Scientist: Which surface of the target does this antibody Fv cover?

Colleague: The target is ribosome-associated translation inhibitor RaiA from Spirochaetota, and the Fv covers a patch where two helices meet neighbouring strands and loops. Every structure and binding effect we discuss is computed, not measured.

Scientist: The target sequence is: MNVDVRSVHFDLGAPTREYLDKKLERLNFAKDTIVTVDFAFTKEKDFICESTIHFRWGNQAHIQERDFELAAGIDKLIDKMEMKVRKEKEKVQDRNK

The starting Fv is: VH: QVQLLESGAELARPGASVKLSCKASGYDFTIYSIQWVRQRPGQGLEWIGAISRLGIIYRYSQKFKGKATLTADTSSSTASMQLSSLASEDSAVYYCARRNRGMDYWGQGTSVTVSS VL: DIQMTQSPSSLSASLGGKVTITCKANQDIDDDLAWYQHKPGKGPRLLIYYTLKLGSGISSRFSGSGSGRDYSFSISNLEPEDAATYYCLQTQDVPYTFGGGTKLEIK

Folding the sequences together gives this model.
Amino acid sequence: MNVDVRSVHFDLGAPTREYLDKKLERLNFAKDTIVTVDFAFTKEKDFICESTIHFRWGNQAHIQERDFELAAGIDKLIDKMEMKVRKEKEKVQDRNK
Amino acid sequence: QVQLLESGAELARPGASVKLSCKASGYDFTIYSIQWVRQRPGQGLEWIGAISRLGIIYRYSQKFKGKATLTADTSSSTASMQLSSLASEDSAVYYCARRNRGMDYWGQGTSVTVSS
Amino acid sequence: DIQMTQSPSSLSASLGGKVTITCKANQDIDDDLAWYQHKPGKGPRLLIYYTLKLGSGISSRFSGSGSGRDYSFSISNLEPEDAATYYCLQTQDVPYTFGGGTKLEIK
Repeated sequence: MNVDVRSVHFDLGAPTREYLDKKLERLNFAKDTIVTVDFAFTKEKDFICESTIHFRWGNQAHIQERDFELAAGIDKLIDKMEMKVRKEKEKVQDRNK
Repeated sequence: QVQLLESGAELARPGASVKLSCKASGYDFTIYSIQWVRQRPGQGLEWIGAISRLGIIYRYSQKFKGKATLTADTSSSTASMQLSSLASEDSAVYYCARRNRGMDYWGQGTSVTVSS
Repeated sequence: DIQMTQSPSSLSASLGGKVTITCKANQDIDDDLAWYQHKPGKGPRLLIYYTLKLGSGISSRFSGSGSGRDYSFSISNLEPEDAATYYCLQTQDVPYTFGGGTKLEIK
């Protein structure tokens, strides 16, 4: 799966990218369902953590989380991404029955 | 094992300053924030502030601006809080905690007693 | 600032029973709510985070629910070790704020 990461109003930095990459391993169960994941992290008063997941069948999911602390924002984002991906994978499995 | 080890009890006179330390081990100190919380005698828990290397964050509760100063030293994995211009109302137990989702690990607490 | 109103301030209950504690925020906190157990001489212990998720190694006797401004925390099948003071904490916005606490006594 292809991953793109951008940041706005701050430098993402290697520690943040390494943390994100490690957390993304939770989505490995759905590598055959996901084509790309686009991340955007924006620093304002707090951190806005966004992702767009592009599924093999052409649909997509858009998730946004917000936290004053970047690590917490990433955690919340990944938690919701995992939920969305599990739902999409269940739909595909049900169709193949 | 994740541990937060706080410095020992402090006895101080009014007007003095103290520096409390919180040494982290068992995880990457640069990722998760350190929170500072106090409990005065007979009172509930009170958030003081937070410091994090990730995204370079520090923030204080308004009540503690000018009273508390938070620092972090990555090379020693130690967060510190300096309390200045101590008064009797600053007598409390002071906790540090790591935020990973919730405040999942806490120090044992440092007692600060301000007496004349 | 977000204010958390925790109720009741104290309660007493029997072994094997169930208790429920509530926290109400003065604004929407989007499930950014955790529950802590605090015993004298020890650091607080995380029980529940994000409203309903169990902390690591925490018994399923502890549970949480709620949304928006209104949150609840319950302990079922009470044990002697549950005697403690319990706090909610919101982390939706700085300053992070605790509820006033609930002291639980076991008869």

Numbering runs sequentially along each chain, without an antibody scheme. Heavy-chain Leu54 rests against target Pro15, Thr16, Leu70 and Ala71. Heavy-chain Arg101 touches target Asp75 and forms a salt bridge with Asp79, near the positive Lys23 and Arg26. Would L54R/R101L count as affinity-maturing?

Colleague: No, it sharply erodes predicted affinity. No reliable pose emerges, so there are no new contacts to interpret, and neither change can be blamed alone.

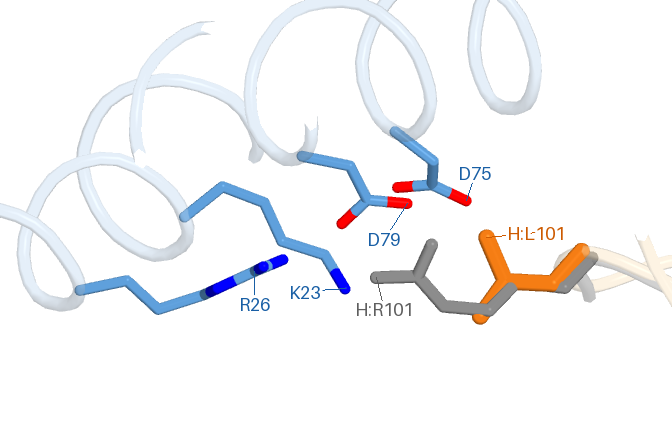
Heavy-chain R101L is overlaid on the earlier pose, with the old side chain gray, the new one orange, and target Lys23, Arg26, Asp75 and Asp79 blue. These views use one predicted model apiece and draw its polar contacts as dashes; only those that persist from model to model count as bonds in the text.

Scientist: Heavy-chain Ser33 hydrogen-bonds to target Glu69, and light-chain Asp93 grazes target Lys45. Is heavy-chain S33I/light-chain D93E an upgrade over the running best?

Colleague: No, it's a large predicted downgrade, with no settled pose. Isoleucine's side chain cannot hydrogen-bond, which may matter, though the light-chain change could contribute.

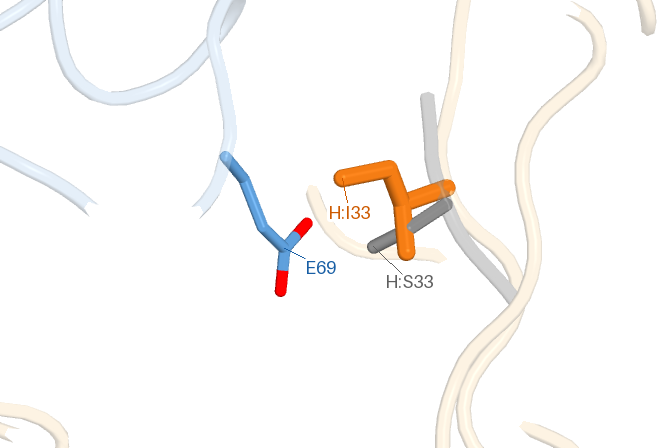
Heavy-chain S33I is overlaid on the earlier pose beside target Glu69.

Scientist: Heavy-chain Ile31 leans on target Tyr19, and heavy-chain Arg99 forms salt bridges with target Asp67 and Glu69. Would you keep I31A/R99H or drop it?

Colleague: Drop it; modelled binding suffers badly, and the placement becomes uncertain. Alanine offers less packing surface and histidine is mostly uncharged, so either could be responsible.

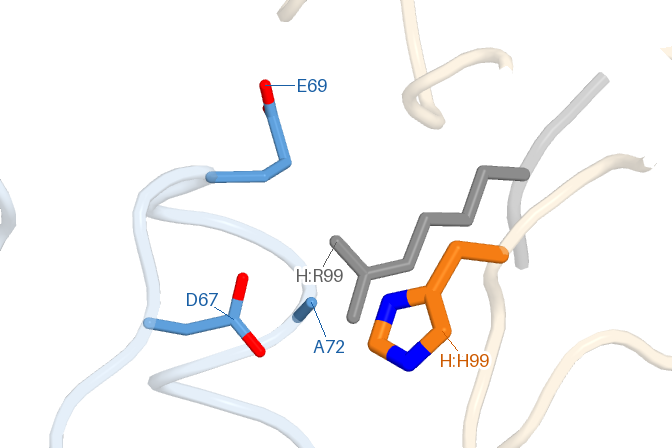
Heavy-chain R99H is shown with target Asp67, Glu69 and Ala72.

Scientist: Heavy-chain Ile57 lies against target Phe47, Phe68 and Glu69, while heavy-chain Arg101 pairs with target Asp79. Does I57L/R101T weaken or strengthen the association?

Colleague: It weakens it greatly in the prediction. Both new residues only skim the target, the pose shifts, and heavy-chain Leu54 loses target Pro15, Thr16 and Ala71. Together the changes seem to loosen packing beyond their own sites.

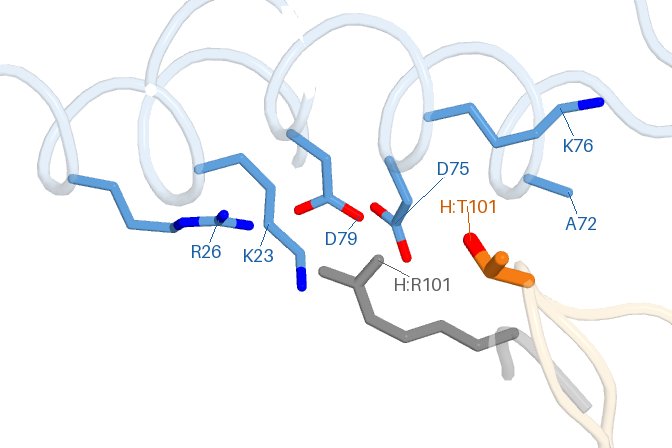
Heavy-chain R101T is shown with target Ala72, Asp75, Lys76 and Asp79.

Scientist: Light-chain Tyr96, in CDR-L3, hydrogen-bonds to target Glu69. Rate Y96R as positive, negative or null for affinity.

Colleague: Positive, most likely: a clear predicted gain makes this the running best. The arginine forms salt bridges with target Asp67 and Glu69, so a positive charge probably suits this acidic pair better than a hydroxyl. Hydrogen bonds involving backbone also appear between heavy-chain Ile56 and target Lys43, and between heavy-chain Arg59 and target Phe68.

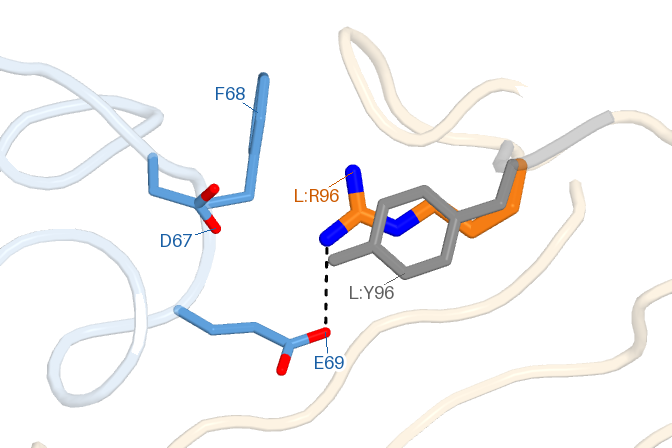
Light-chain Y96R is shown with target Asp67, Phe68 and Glu69.

Scientist: With that carried forward, heavy-chain Leu54 in CDR-H2 still contacts target Pro15, Thr16, Leu70 and Ala71. Would L54Y mature affinity?

Colleague: No, computed affinity falls steeply. Tyrosine retains target Thr16 and Leu70 and hydrogen-bonds to the Leu12 backbone, but heavy-chain Gly55, Ile56 and Arg59 lose hydrogen bonds to the target. Accommodating the ring probably disturbs the loop.

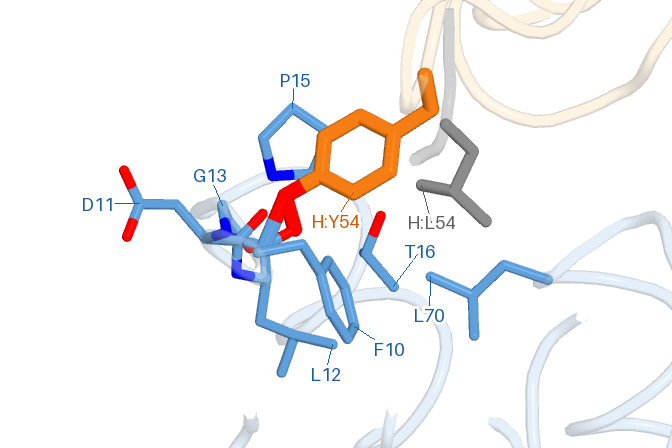
Heavy-chain L54Y is shown with target Leu12, Pro15, Thr16 and Leu70.

Scientist: Heavy-chain Ile31 touches target Tyr19, and light-chain Asp93 now brushes target Phe68. Is heavy-chain I31R/light-chain D93S an upgrade?

Colleague: No, it's a major predicted downgrade, without a dependable pose. A long, charged arginine may fit poorly where isoleucine packs, but the two effects can't be separated.

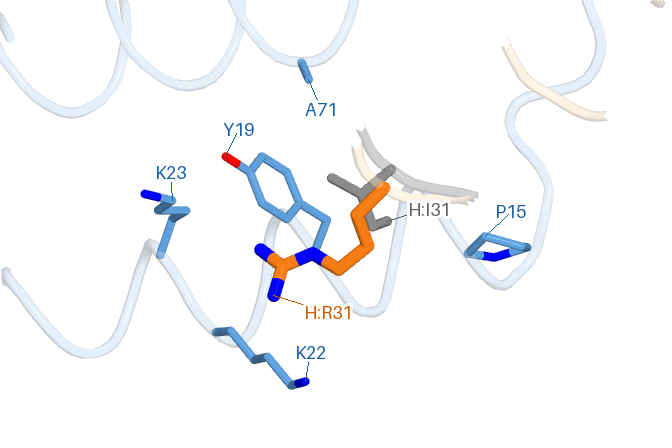
Heavy-chain I31R is overlaid on the earlier pose near target Tyr19, Lys22 and Lys23.

Scientist: Would you keep or drop heavy-chain I31V alone, at that same CDR-H1 contact with target Tyr19?

Colleague: Drop it; predicted binding suffers, plainly though not drastically. Valine still meets target Tyr19, so the contacts don't explain the loss. Perhaps isoleucine's extra carbon gives a snugger fit.

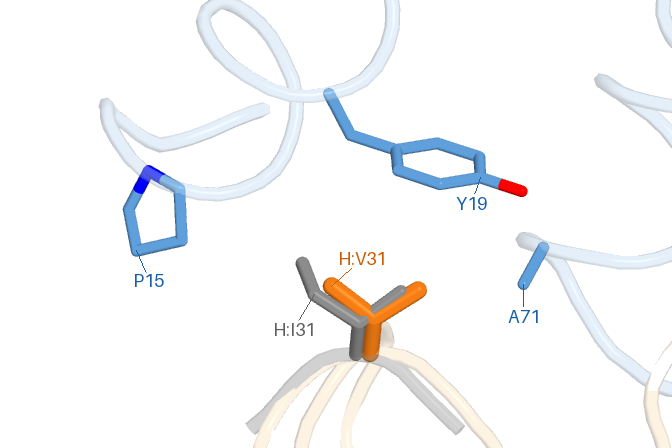
Heavy-chain I31V is shown with target Pro15, Tyr19 and Ala71.

Scientist: In the running best, heavy-chain Ile57 of CDR-H2 sits against target Phe47 and Glu69. Does I57L by itself weaken or strengthen the association?

Colleague: It weakens the modelled association severely. Leucine keeps target Glu69 but loses Phe47, and heavy-chain Arg59 loses its hydrogen bond to the target Phe68 backbone. Leucine and isoleucine are the same size, so where the side chain branches seems to matter.

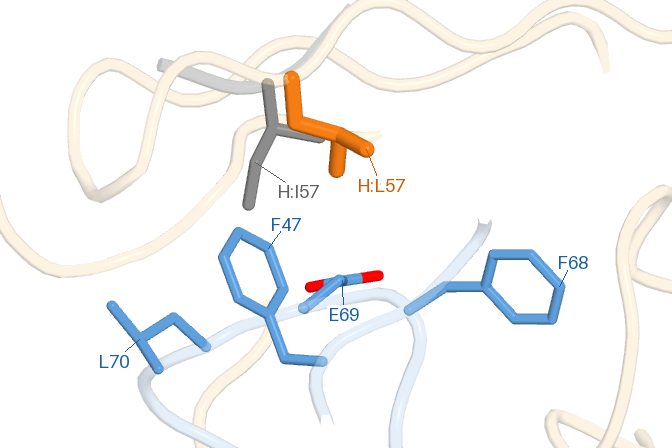
Heavy-chain I57L is shown with target Phe47, Phe68 and Glu69.

Scientist: Heavy-chain S33R replaces the CDR-H1 serine that hydrogen-bonds to target Glu69. Is it positive, negative or null for affinity?

Colleague: Strongly negative, the prediction says, and no convincing pose remains. Although its charge complements glutamate, arginine is probably too long for the space serine occupies.

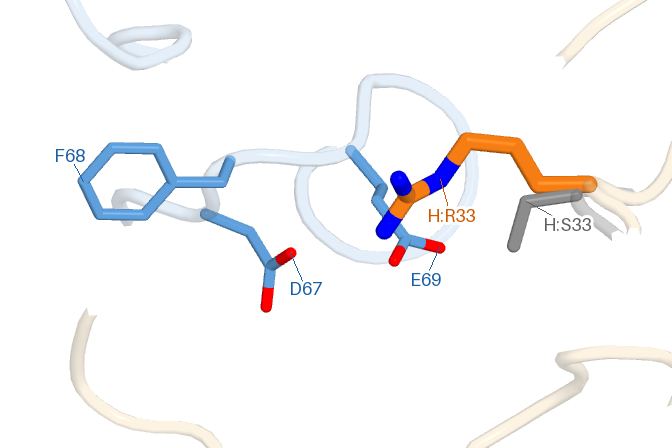
Heavy-chain S33R is overlaid on the earlier pose near target Asp67, Phe68 and Glu69.

Scientist: Would heavy-chain S33Y, replacing that same partner of target Glu69, be an affinity-maturing change?

Colleague: No, it erodes expected affinity heavily, again leaving the pose unresolved. Tyrosine keeps a hydroxyl but carries it on a bulky ring, which likewise suggests a shortage of room.

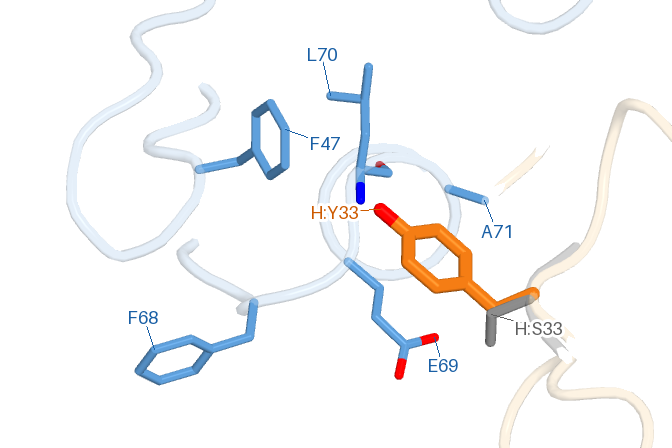
Heavy-chain S33Y is overlaid on the earlier pose near target Phe47, Glu69 and Leu70.

Scientist: Heavy-chain S33D/R101K alters both that serine and the arginine paired with target Asp79. Is it an upgrade over the running best?

Colleague: No, it's a steep computed downgrade, with no trustworthy placement. Aspartate could repel target Glu69, although this variant doesn't isolate it from the lysine.

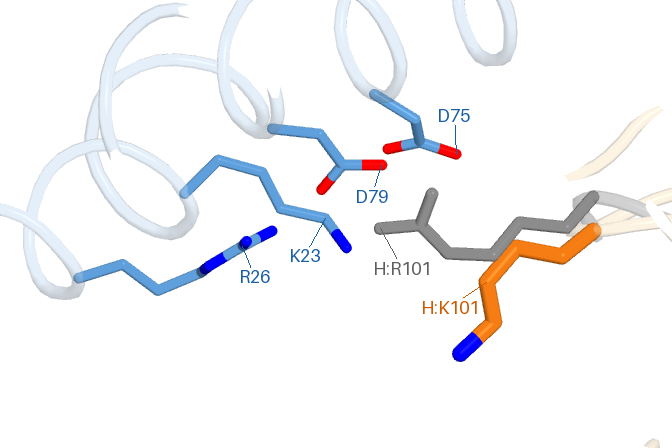
Heavy-chain R101K is overlaid on the earlier pose near target Lys23, Arg26, Asp75 and Asp79.

Scientist: Heavy-chain Arg101, in CDR-H3, lies between the target's basic Lys23 and Arg26 and its acidic Asp75 and Asp79. Would you keep or drop R101E?

Colleague: Drop it; predicted binding suffers greatly. Glutamate gains a salt bridge to target Lys23, but sits against Asp75 and gives up Asp79, which light-chain Lys53 picks up. Hydrogen bonds to target Tyr19 and Lys43 are lost too. The acidic neighbours apparently decide which charge fits.

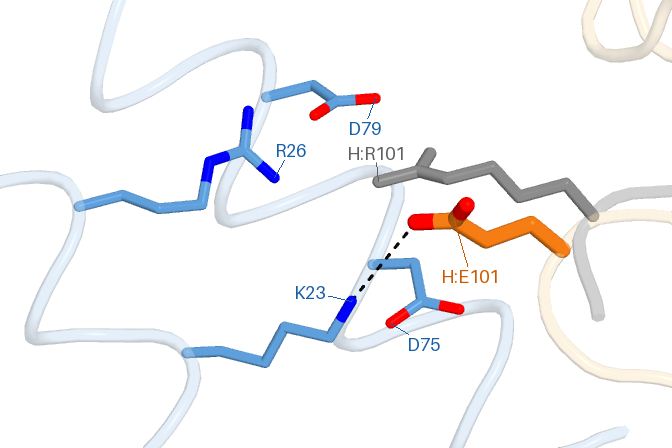
Heavy-chain R101E is shown with target Lys23, Arg26, Asp75 and Asp79.

Scientist: Heavy-chain Leu54 spans target Pro15, Thr16, Leu70 and Ala71, while light-chain Asp93 just reaches target Phe68. Does heavy-chain L54V/light-chain D93F weaken or strengthen the association?

Colleague: It's predicted to weaken it greatly. Valine holds only target Leu70, the phenylalanine finds no lasting contact, and hydrogen bonds to target Tyr19 and Lys43 drop away. Valine may be too short, though both changes remain suspects.

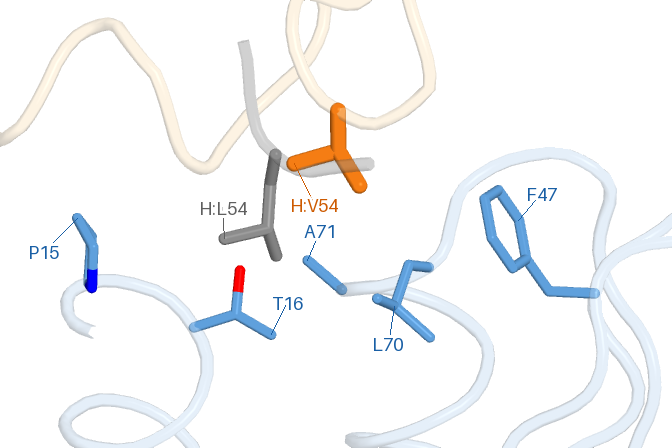
Heavy-chain L54V is shown with target Pro15, Thr16, Leu70 and Ala71.

Scientist: Heavy-chain Arg101 meets target Asp75 and Asp79, and light-chain Val94 rests on target Phe68. How do you rate heavy-chain R101N/light-chain V94Y for affinity?

Colleague: Negative, most likely, by a wide computed margin. Lost charge or crowding at target Phe68 is plausible, but there is no firm pose to show either.

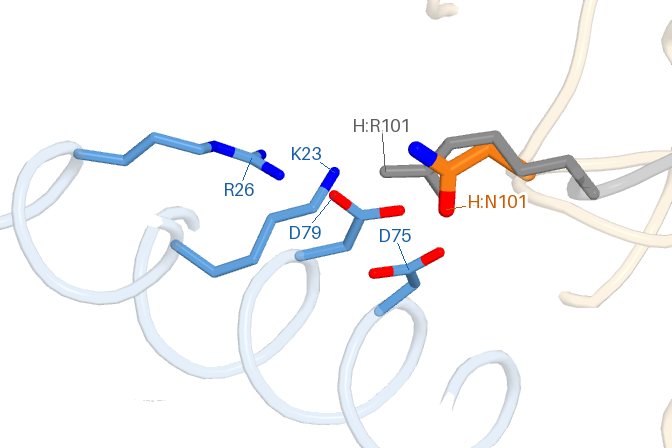
Heavy-chain R101N is shown with target Lys23, Arg26, Asp75 and Asp79.

Scientist: In CDR-H2, heavy-chain Ser52 has no consistent target contact, and heavy-chain Gly55 makes a backbone hydrogen bond to target Lys43. Would S52E/G55V count as affinity-maturing?

Colleague: Yes, it clearly matures predicted affinity, and both changes join the running best. Valine nestles against target Phe10 and Phe47, while glutamate touches target Glu69 despite their like charges. Some contacts go, including those of light-chain Arg96 with target Asp67 and heavy-chain Ile56 with target Lys43. New hydrophobic packing may outweigh these costs, but neither change is tested alone.

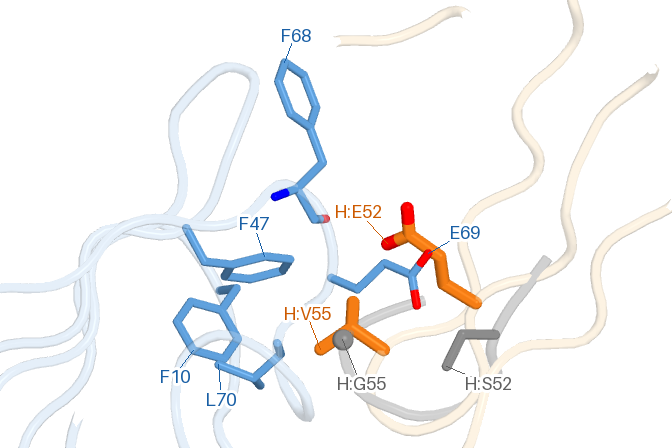
Heavy-chain S52E/G55V is shown with target Phe10, Phe47 and Glu69.

Scientist: Heavy-chain Tyr32 lies against target Tyr19 and hydrogen-bonds to it, and heavy-chain Arg101 still pairs with target Asp79. Is Y32F/R101K an upgrade?

Colleague: No, it's a sideways move in the prediction, so the running best stands. Phenylalanine keeps the packing without the hydrogen bond. Lysine still touches target Asp75, while light-chain Lys53 takes over the bridge to target Asp79. Preserving the ring and the charge may be enough.

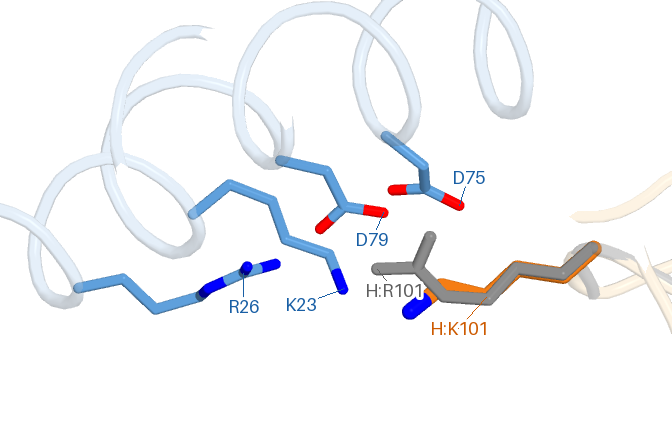
Heavy-chain R101K is shown with target Lys23, Arg26, Asp75 and Asp79.

Scientist: Heavy-chain Thr30 makes no stable contact, and light-chain Lys53 only grazes target Asp79. Would you keep or drop heavy-chain T30V/light-chain K53R?

Colleague: Either way; modelled binding hardly shifts, and the changes aren't carried forward. Valine brushes target Pro15 and arginine has no regular partner, so both probably sit too far out to matter much.

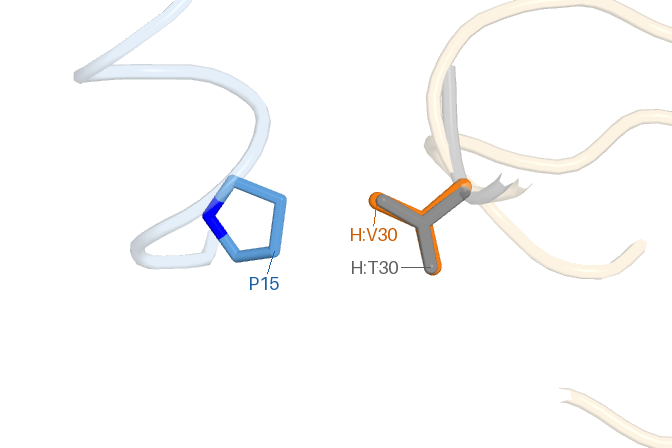
Heavy-chain T30V is shown with target Pro15.

Scientist: Which design is best overall?

Colleague: The one carrying heavy-chain S52E/G55V and light-chain Y96R. It is predicted to bind far better than the start, with a confidently modelled interface. Its sequence is: VH: QVQLLESGAELARPGASVKLSCKASGYDFTIYSIQWVRQRPGQGLEWIGAIERLVIIYRYSQKFKGKATLTADTSSSTASMQLSSLASEDSAVYYCARRNRGMDYWGQGTSVTVSS VL: DIQMTQSPSSLSASLGGKVTITCKANQDIDDDLAWYQHKPGKGPRLLIYYTLKLGSGISSRFSGSGSGRDYSFSISNLEPEDAATYYCLQTQDVPRTFGGGTKLEIK

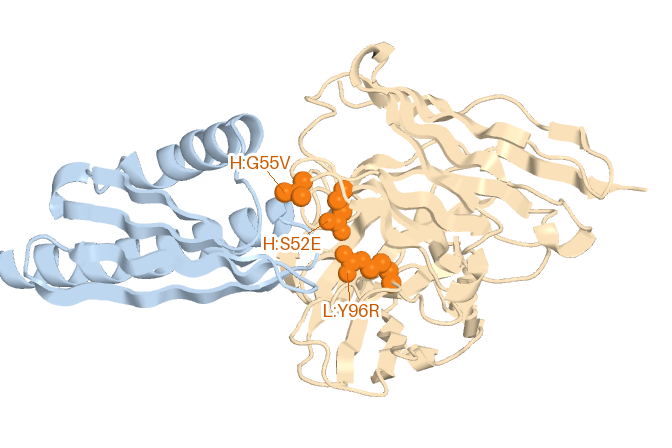
The final complex has the target pale blue and the binder pale orange, with heavy-chain S52E/G55V and light-chain Y96R as orange spheres.

Scientist: So what does this target want from a binder?

Colleague: The predictions favor polar and positive partners around target Glu69: hydrogen bonds from heavy-chain Ser33 and Gln35, and salt bridges from light-chain Arg96 and heavy-chain Arg99, which also reaches target Asp67. They favor a positive side chain at heavy-chain 101, facing target Asp75 and Asp79.

Around those charges they favor closely fitted packing. That means heavy-chain Ile31 and an aromatic ring at heavy-chain 32 on target Tyr19, heavy-chain Leu54 between target Pro15 and Leu70, and heavy-chain Ile57 on target Phe47. Heavy-chain Val55, introduced together with Glu52, extends the packing to target Phe10.

They argue against bulk at heavy-chain 33, a negative charge at heavy-chain 101, and reshaping heavy-chain 31, 54 or 57, where even swapping one hydrophobic side chain for another can cost predicted affinity.